Student: What surface does this minibinder cover on its target, a bacterial beta-lactamase hydrolase-like protein?

The target sequence is: MSFDFNEQSELIEHLPNFRVVNEKLSRGGQPSREGFLKLKSFGVKTVVNLREDSQQALEEEKLVQVLGMDYESIPLNPFFKPKDKDIEQFLRLALTRTPLFVHCLHGQDRTGATVCIYRMLVDGLDYTSAVQEMHSLGFHREFALLTEIVEEYKHRRLQDVLALDLFSNGI

The starting binder is: MGFEPENEEQREKFMRVMNEEMRKRKEKYANSPPESEEEAREYARKAFRKALAEIGMTMDDAEIDRIVAGPIRYFLYDR

Modelled complex:
């Protein structure tokens, strides 16, 4: 997966807050239709939507699939703490369905917490470094429940999380 | 441990109330100056408490304030 910032102002309009995390994962806020076309051209194979609205996710799924990418919805409601099953589902997708792009509305808080956990468990960053990165990419400290789920994962191991068999089906 | 309704039906009931209260607030201030941050927080607390009551739950104000502090900025200031 590669990224070109030569057209940064146009890209920001269509792929707000877009960041490459590593060779297998990118992140951002809500893409426009043109933004999804750019993700396809970057080689993204799977889009993961963390937004909570089921109708928005259904409409987005249709667009993403027409463009030839796989789609998964893992709704994270901003008033609730993410569940362990949501984190497990994301980690499985980010290990098996790559290159993956994950987003919420702004690409800062729900996306930030989710990617922070990935950085700790998959990429092996220590908690302090992963949280500093999360904040540097726009995470707002006022999201107490997102901070809690990140803290709960600082001592977990990837293999223990994936052993939860909540959505295990051969992915 | 954080806030967690018993099941998906309860989560949907909670959010239906929250969304309706936020819609009402947005309409009320559609042609008015932006509300203060303190006014927005007080409204969010009341809306959250009403939504909790719909699903048979209670929570003290300090915990409600902690939960709503982040998401309120994105729901009440978007006009």
């Amino acid at each position: 997966m590669s990224f070109d910032f030569n057209e940064q102002s146009e890209l920001i309009e269509h792929l707000p807050n877009f960041r490459v995390v590593n060779e297998k994962l990118s992140r951002g806020g809500q893409p426009s239709r043109e933004g999804f076309l750019k993700l396809k051209s970057f080689g993204v194979k799977t889009v993961v939507n963390l937004r909570e609205d089921s109708q928005q996710a259904l409409e987005e799924e249709k667009l993403v699939q027409v463009l030839g990418m796989d789609y998964e919805s893992i709704p994270l409601n901003p008033f609730f703490k993410p569940k362990d099953k949501d984190i497990e589902q994301f980690l499985r997708l980010a290990l098996t369905r790559t290159p993956l792009f994950v987003h919420c509305l702004h690409g800062q808080d729900r996306t930030g917490a989710t990617v922070c956990i990935y950085r700790m468990l998959v990429d092996g960053l220590d908690y302090t470094s992963a949280v500093q990165e999360m904040h540097s990419l726009g995470f707002h400290r006022e999201f107490a429940l997102l901070t809690e789920i990140v803290e709960e994962y600082k001592h977990r191991r990837l293999q223990d999380v994936l052993a939860l068999d909540l959505f295990s089906n051969g992915i | 441990m954080g806030f967690e309704p018993e099941n998906e039906e309860q989560r949907e009931k909670f959010m239906r109330v929250m969304n309706e209260e936020m819609r009402k607030r947005k309409e009320k201030y559609a042609n008015s100056p932006p509300e203060s941050e303190e006014e927005a927080r007080e409204y969010a607390r009341k809306a959250f408490r009403k939504a909790l009551a719909e699903i048979g739950m209670t929570m003290d104000d300090a915990e409600i304030d902690r939960i709503v502090a982040g998401p309120i900025r994105y729901f009440l200031y978007d006009r």

Tutor: It covers two neighbouring patches. The target's loop residues F79 and F80 meet mainly the binder's first helix, while the target's stretch from E142 to E148 meets its third. Every structure and binding outcome here is a computed prediction, not a measurement. Each candidate is compared with the parent, the best design so far.

Student: Is R66F/P71F/Y74L deleterious to binding?

Tutor: Yes, it is predicted to be severely deleterious. In the parent's third helix, R66 forms a salt bridge with target E148, P71 rests against target P78, F79 and F143, and Y74 meets target H106 and F143. The candidate cannot be placed reliably, so no single mutation takes the blame.

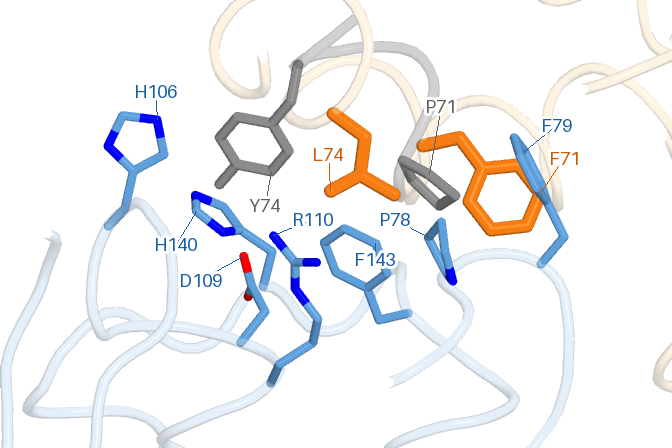
Y74L and P71F are shown near target P78, F79, H106 and F143, with old side chains gray, new ones orange and target residues blue. Only one of the repeated predictions is pictured each time, with dashes for its possible hydrogen bonds; only those that persist from model to model count as bonds in the text.

Student: Say we engineer R66S/A69P/R73E into the binder. Gain, loss, or no real change?

Tutor: A large predicted loss, with no dependable pose. The parent's arginines pair with target E148 and E142, and A69 also touches E142. Removing positive charge and adding negative probably suits this acidic patch poorly, while proline may distort the helix.

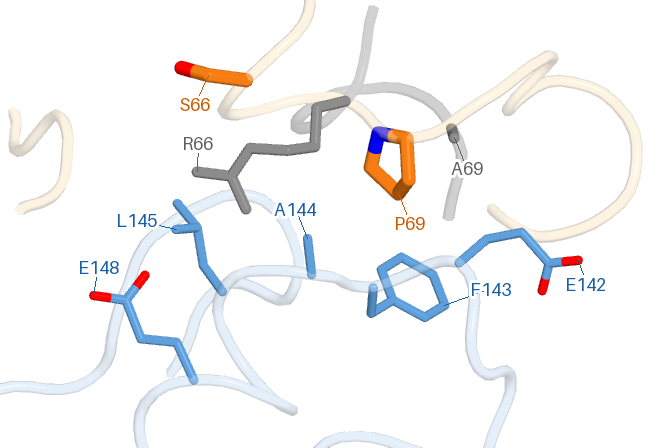
R66S and A69P are shown near target E142, A144 and E148.

Student: Comment on whether E8M/R66H favours or disfavours binding.

Tutor: It disfavours predicted binding. Binder H66 still touches target A144 but loses the bridge to E148, plausibly because histidine is shorter and mostly uncharged. In the first helix, E8M gives up a glancing contact with target K83 and may contribute too.

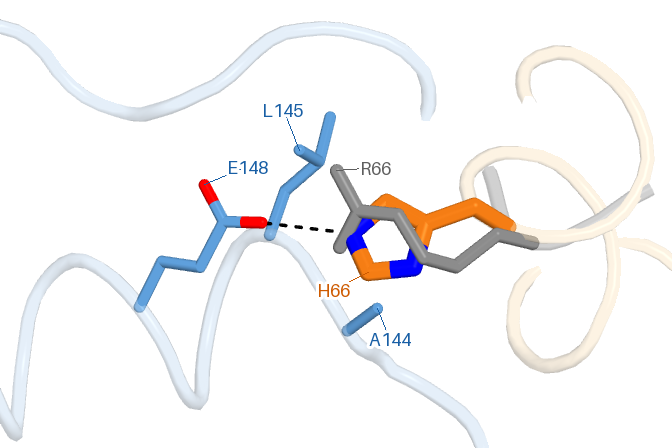
R66H is shown beside target A144, L145 and E148.

Student: Is E4K/F14K/V68R deleterious?

Tutor: Yes, predicted binding falls sharply, and no reliable complex emerges. The parent's F14, in the first helix, lies against target F80, whereas E4 and V68 only graze target K83 and F79. Placing charges beside the target's phenylalanines is a likely cost.

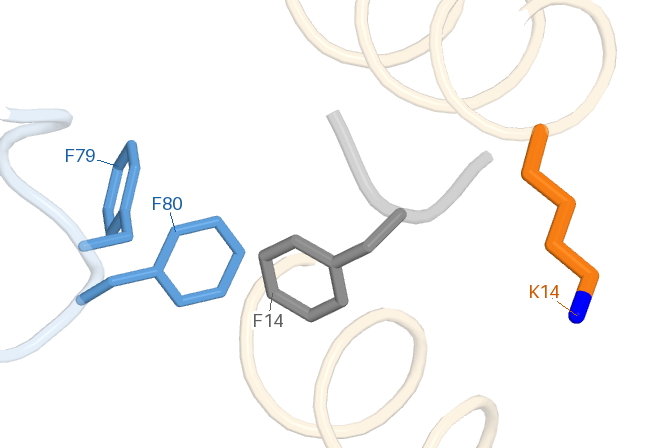
F14K, overlaid on the parent's pose, is shown with target F79 and F80.

Student: Say we introduce P5A/M15Y/R66K. Gain, loss, or no real change?

Tutor: A large computed loss, and the binder shifts. Its loop position 5 lets go of target F80. M15 spans target N77, F79 and F80, but Y15 merely brushes P78. K66 lacks the bridge to target E148 despite keeping the charge, so both patches suffer.

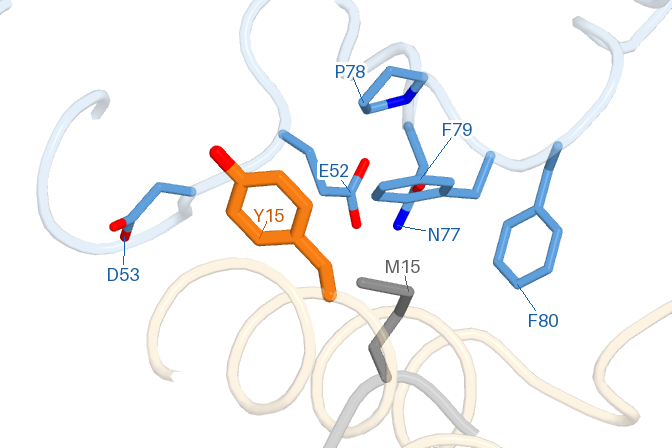
M15Y is shown near target N77, P78, F79 and F80.

Student: Does N19D/V68I/L76F favour or disfavour binding?

Tutor: It favours predicted binding and becomes the parent. Yet D19 in the first helix and I68 and F76 in the third make no lasting target contact, and V68's faint touch on target F79 disappears. Elsewhere, binder R73 gains target F143 while Y74 leaves target H106. These contacts don't clearly explain the improvement.

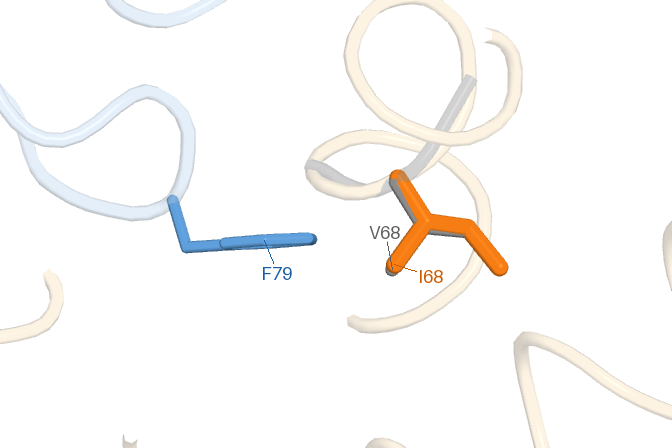
V68I is shown near target F79.

Student: Is F14I/Y74H deleterious?

Tutor: Yes, it is modelled as deleterious. Binder I14 retains target F80, while position 74 keeps target F143 and trades P78 for H106. Binder E4 loses a salt bridge to target K83, and R73 loses target F143. The smaller side chains may fill the interface less well.

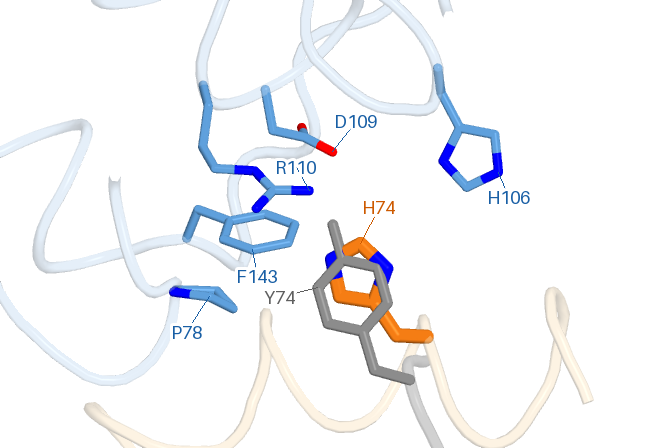
Y74H is shown among target P78, H106 and F143.

Student: Suppose we make F14Q/R66Q/R73L. Gain, loss, or no real change?

Tutor: A large expected loss, without a trustworthy pose. The mutations remove the ring lying on target F80, the charge paired with E148, and the arginine that in this parent leans on target H140 and F143. Any of these could matter.

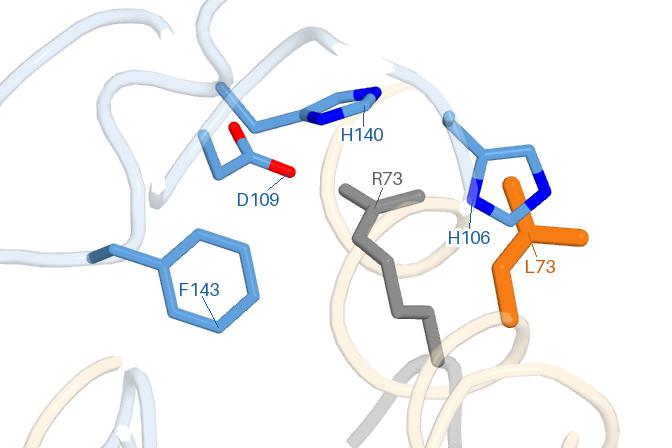
R73L is shown near target H140 and F143.

Student: Comment on whether F48H/I67F/R79L favours binding.

Tutor: It strongly disfavours predicted binding, leaving the placement uncertain. In the parent, F48 of the second helix touches target F79, and I67 touches target L145. The terminal R79 bridges to target E52 and makes backbone hydrogen bonds to R51 and R110. Added polarity, crowding and lost charge are all possible causes.

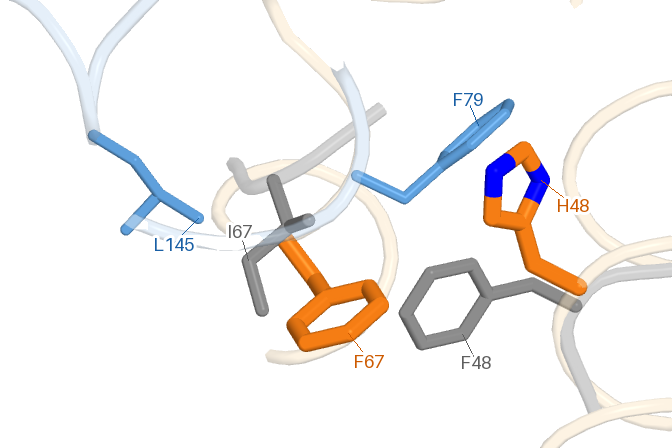
I67F and F48H, overlaid on the parent's pose, are shown with target F79 and L145.

Student: Is G70T/R73H deleterious?

Tutor: Yes, heavily so in the prediction, which finds no convincing pose. Binder G70 makes a backbone-to-backbone hydrogen bond with target E142, a close approach that threonine could obstruct. R73H also shortens the side chain meeting target H140 and F143, so the effects can't be separated.

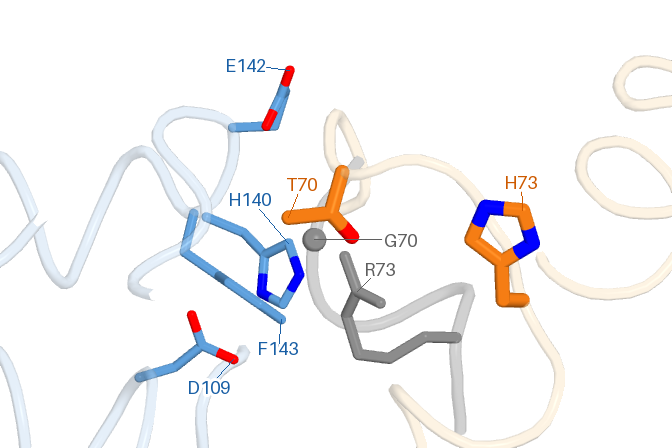
R73H and G70T are shown near target H140, E142 and F143.

Student: Say we engineer in R25F/A51G. Gain, loss, or no real change?

Tutor: A predicted gain, and this candidate becomes the parent. Neither position, in the first and second helices respectively, holds a target contact before or after, and binder E4 loses its bridge to target K83. An effect on the binder's own fold is conceivable, but the contacts offer no explanation.

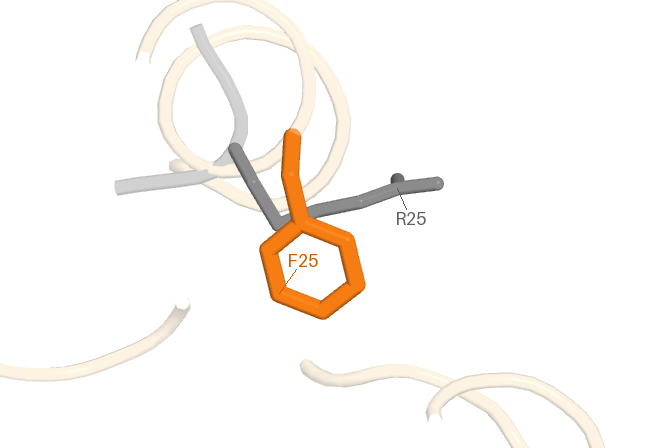
R25F is shown with no target residue near enough to draw.

Student: Does R66L/A69Q favour or disfavour binding?

Tutor: It greatly disfavours computed binding. Binder L66 only skims target E142 and A144, with no bridge to E148. Q69 stays against target E142, and binder M1 picks up target A144 and L145. The missing charge pair is a likely cause, though it isn't isolated.

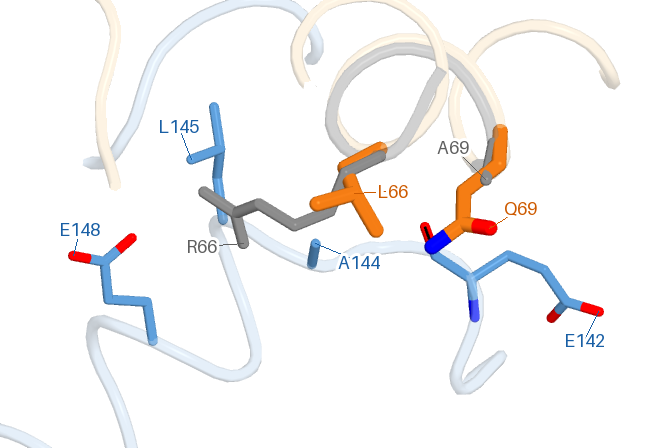
R66L and A69Q are shown beside target E142, A144 and E148.

Student: Is M1H/G2K/P71Y deleterious?

Tutor: Yes, it is predicted to be very deleterious. Binder Y71 keeps target F79 and F143 and adds a hydrogen bond to P78's backbone. However, binder M22, R73 and R79 lose their packing against target F79, F143 and E52 respectively, perhaps displaced by the larger ring. Neither H1 nor K2 engages the target, whereas G2 grazes its L145 and E148.

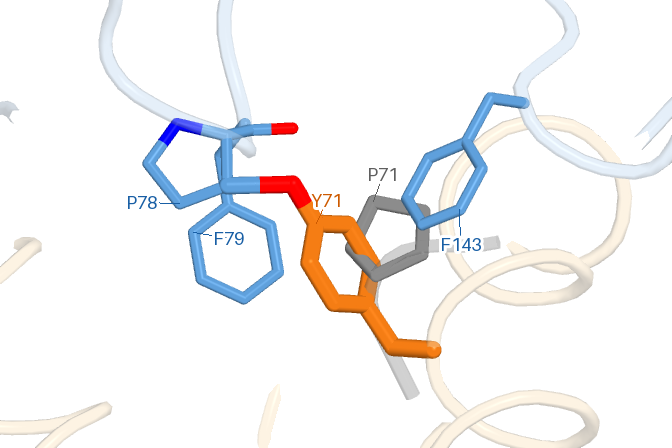
P71Y is shown with target P78, F79 and F143.

Student: Suppose we build M15Y/D19E/P71N. Gain, loss, or no real change?

Tutor: A large modelled loss. Binder Y15 hydrogen-bonds to target E52 but abandons F79 and F80. E19 approaches the like-charged target D53, N71 loses target F143, and R79 loses its bridge to target E52. New contacts, including a bridge from binder R73 to target E142, apparently don't compensate.

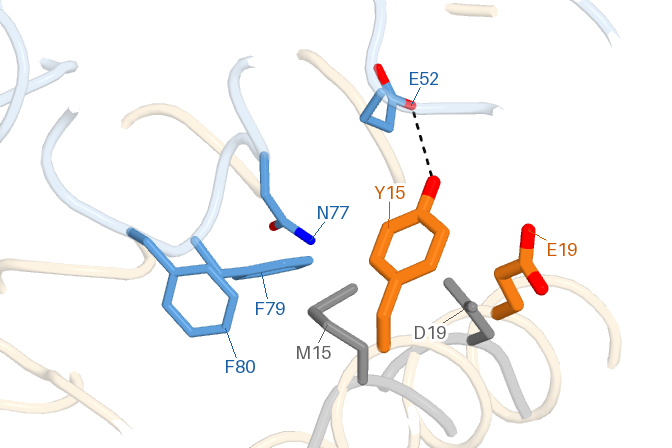
M15Y and D19E are shown near target E52, N77, F79 and F80.

Student: Comment on whether F48L/R79L favours or disfavours binding.

Tutor: It disfavours predicted binding by a wide margin. Neither leucine holds onto the target, so position 48 loses target F79 and position 79 loses target E52, P78 and R110. Binder M15 also leaves target F79, although binder F75 gains it. Leucine probably lacks the reach at 48 and the charge at 79.

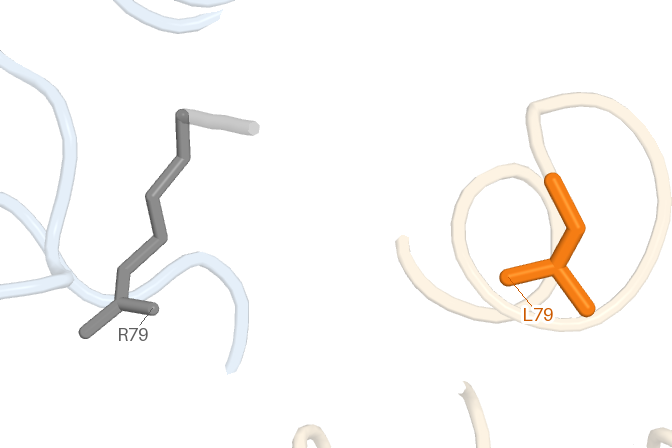
R79L is shown with the parent overlaid on the new pose and no target residue near enough to draw.

Student: Is M18A/R66K/R73N deleterious?

Tutor: Yes, expected binding drops steeply, and the pose is unresolved. The parent's M18 covers target F79, R66 pairs with target E148, and R73 hydrogen-bonds to target H140. All the replacements are shorter and may fail to reach those partners.

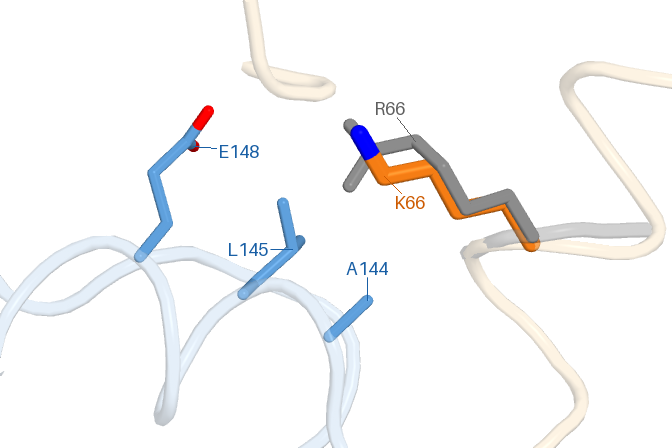
R66K is shown near target A144, L145 and E148.

Student: Which design is best overall?

Tutor: The one carrying N19D/R25F/A51G/V68I/L76F. It is predicted to bind far better than the start, with a confidently modelled interface, although none of those residues steadily touches the target.

Its sequence is: MGFEPENEEQREKFMRVMDEEMRKFKEKYANSPPESEEEAREYARKAFRKGLAEIGMTMDDAEIDRIIAGPIRYFFYDR

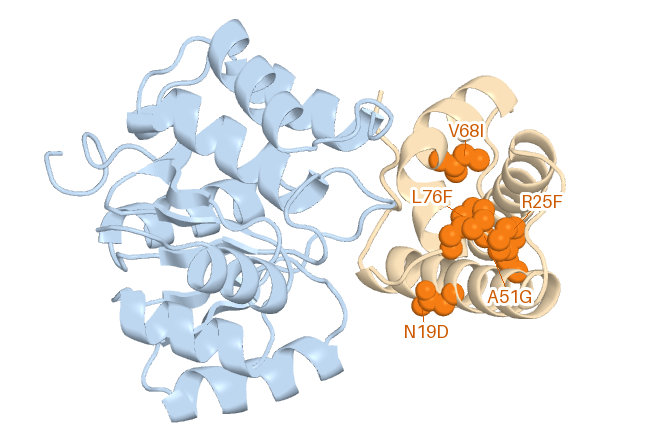
The final complex is shown with the target pale blue, the binder pale orange and side chains differing from the start as orange spheres.

Student: So what does this target want from a binder?

Tutor: The predictions favour hydrophobic cover for target F79 and F80, supplied by binder F3, P5, F14, M15, M18, M22 and F48. In the third helix, they favour compact G70 and P71 against target E142 and F143, I67 on target L145, and aromatic Y74 on target P78 and F143. Binder arginines complete the interface, with R66 at target E148, R73 at H140 and R79 at E52.

Because the mutations come in groups, each preference is an inference. Taken together, the predictions argue against polar residues beside the target's phenylalanines, extra bulk at binder positions 70 and 71, and replacing those arginines. They favour keeping that contact surface intact and varying the positions around it.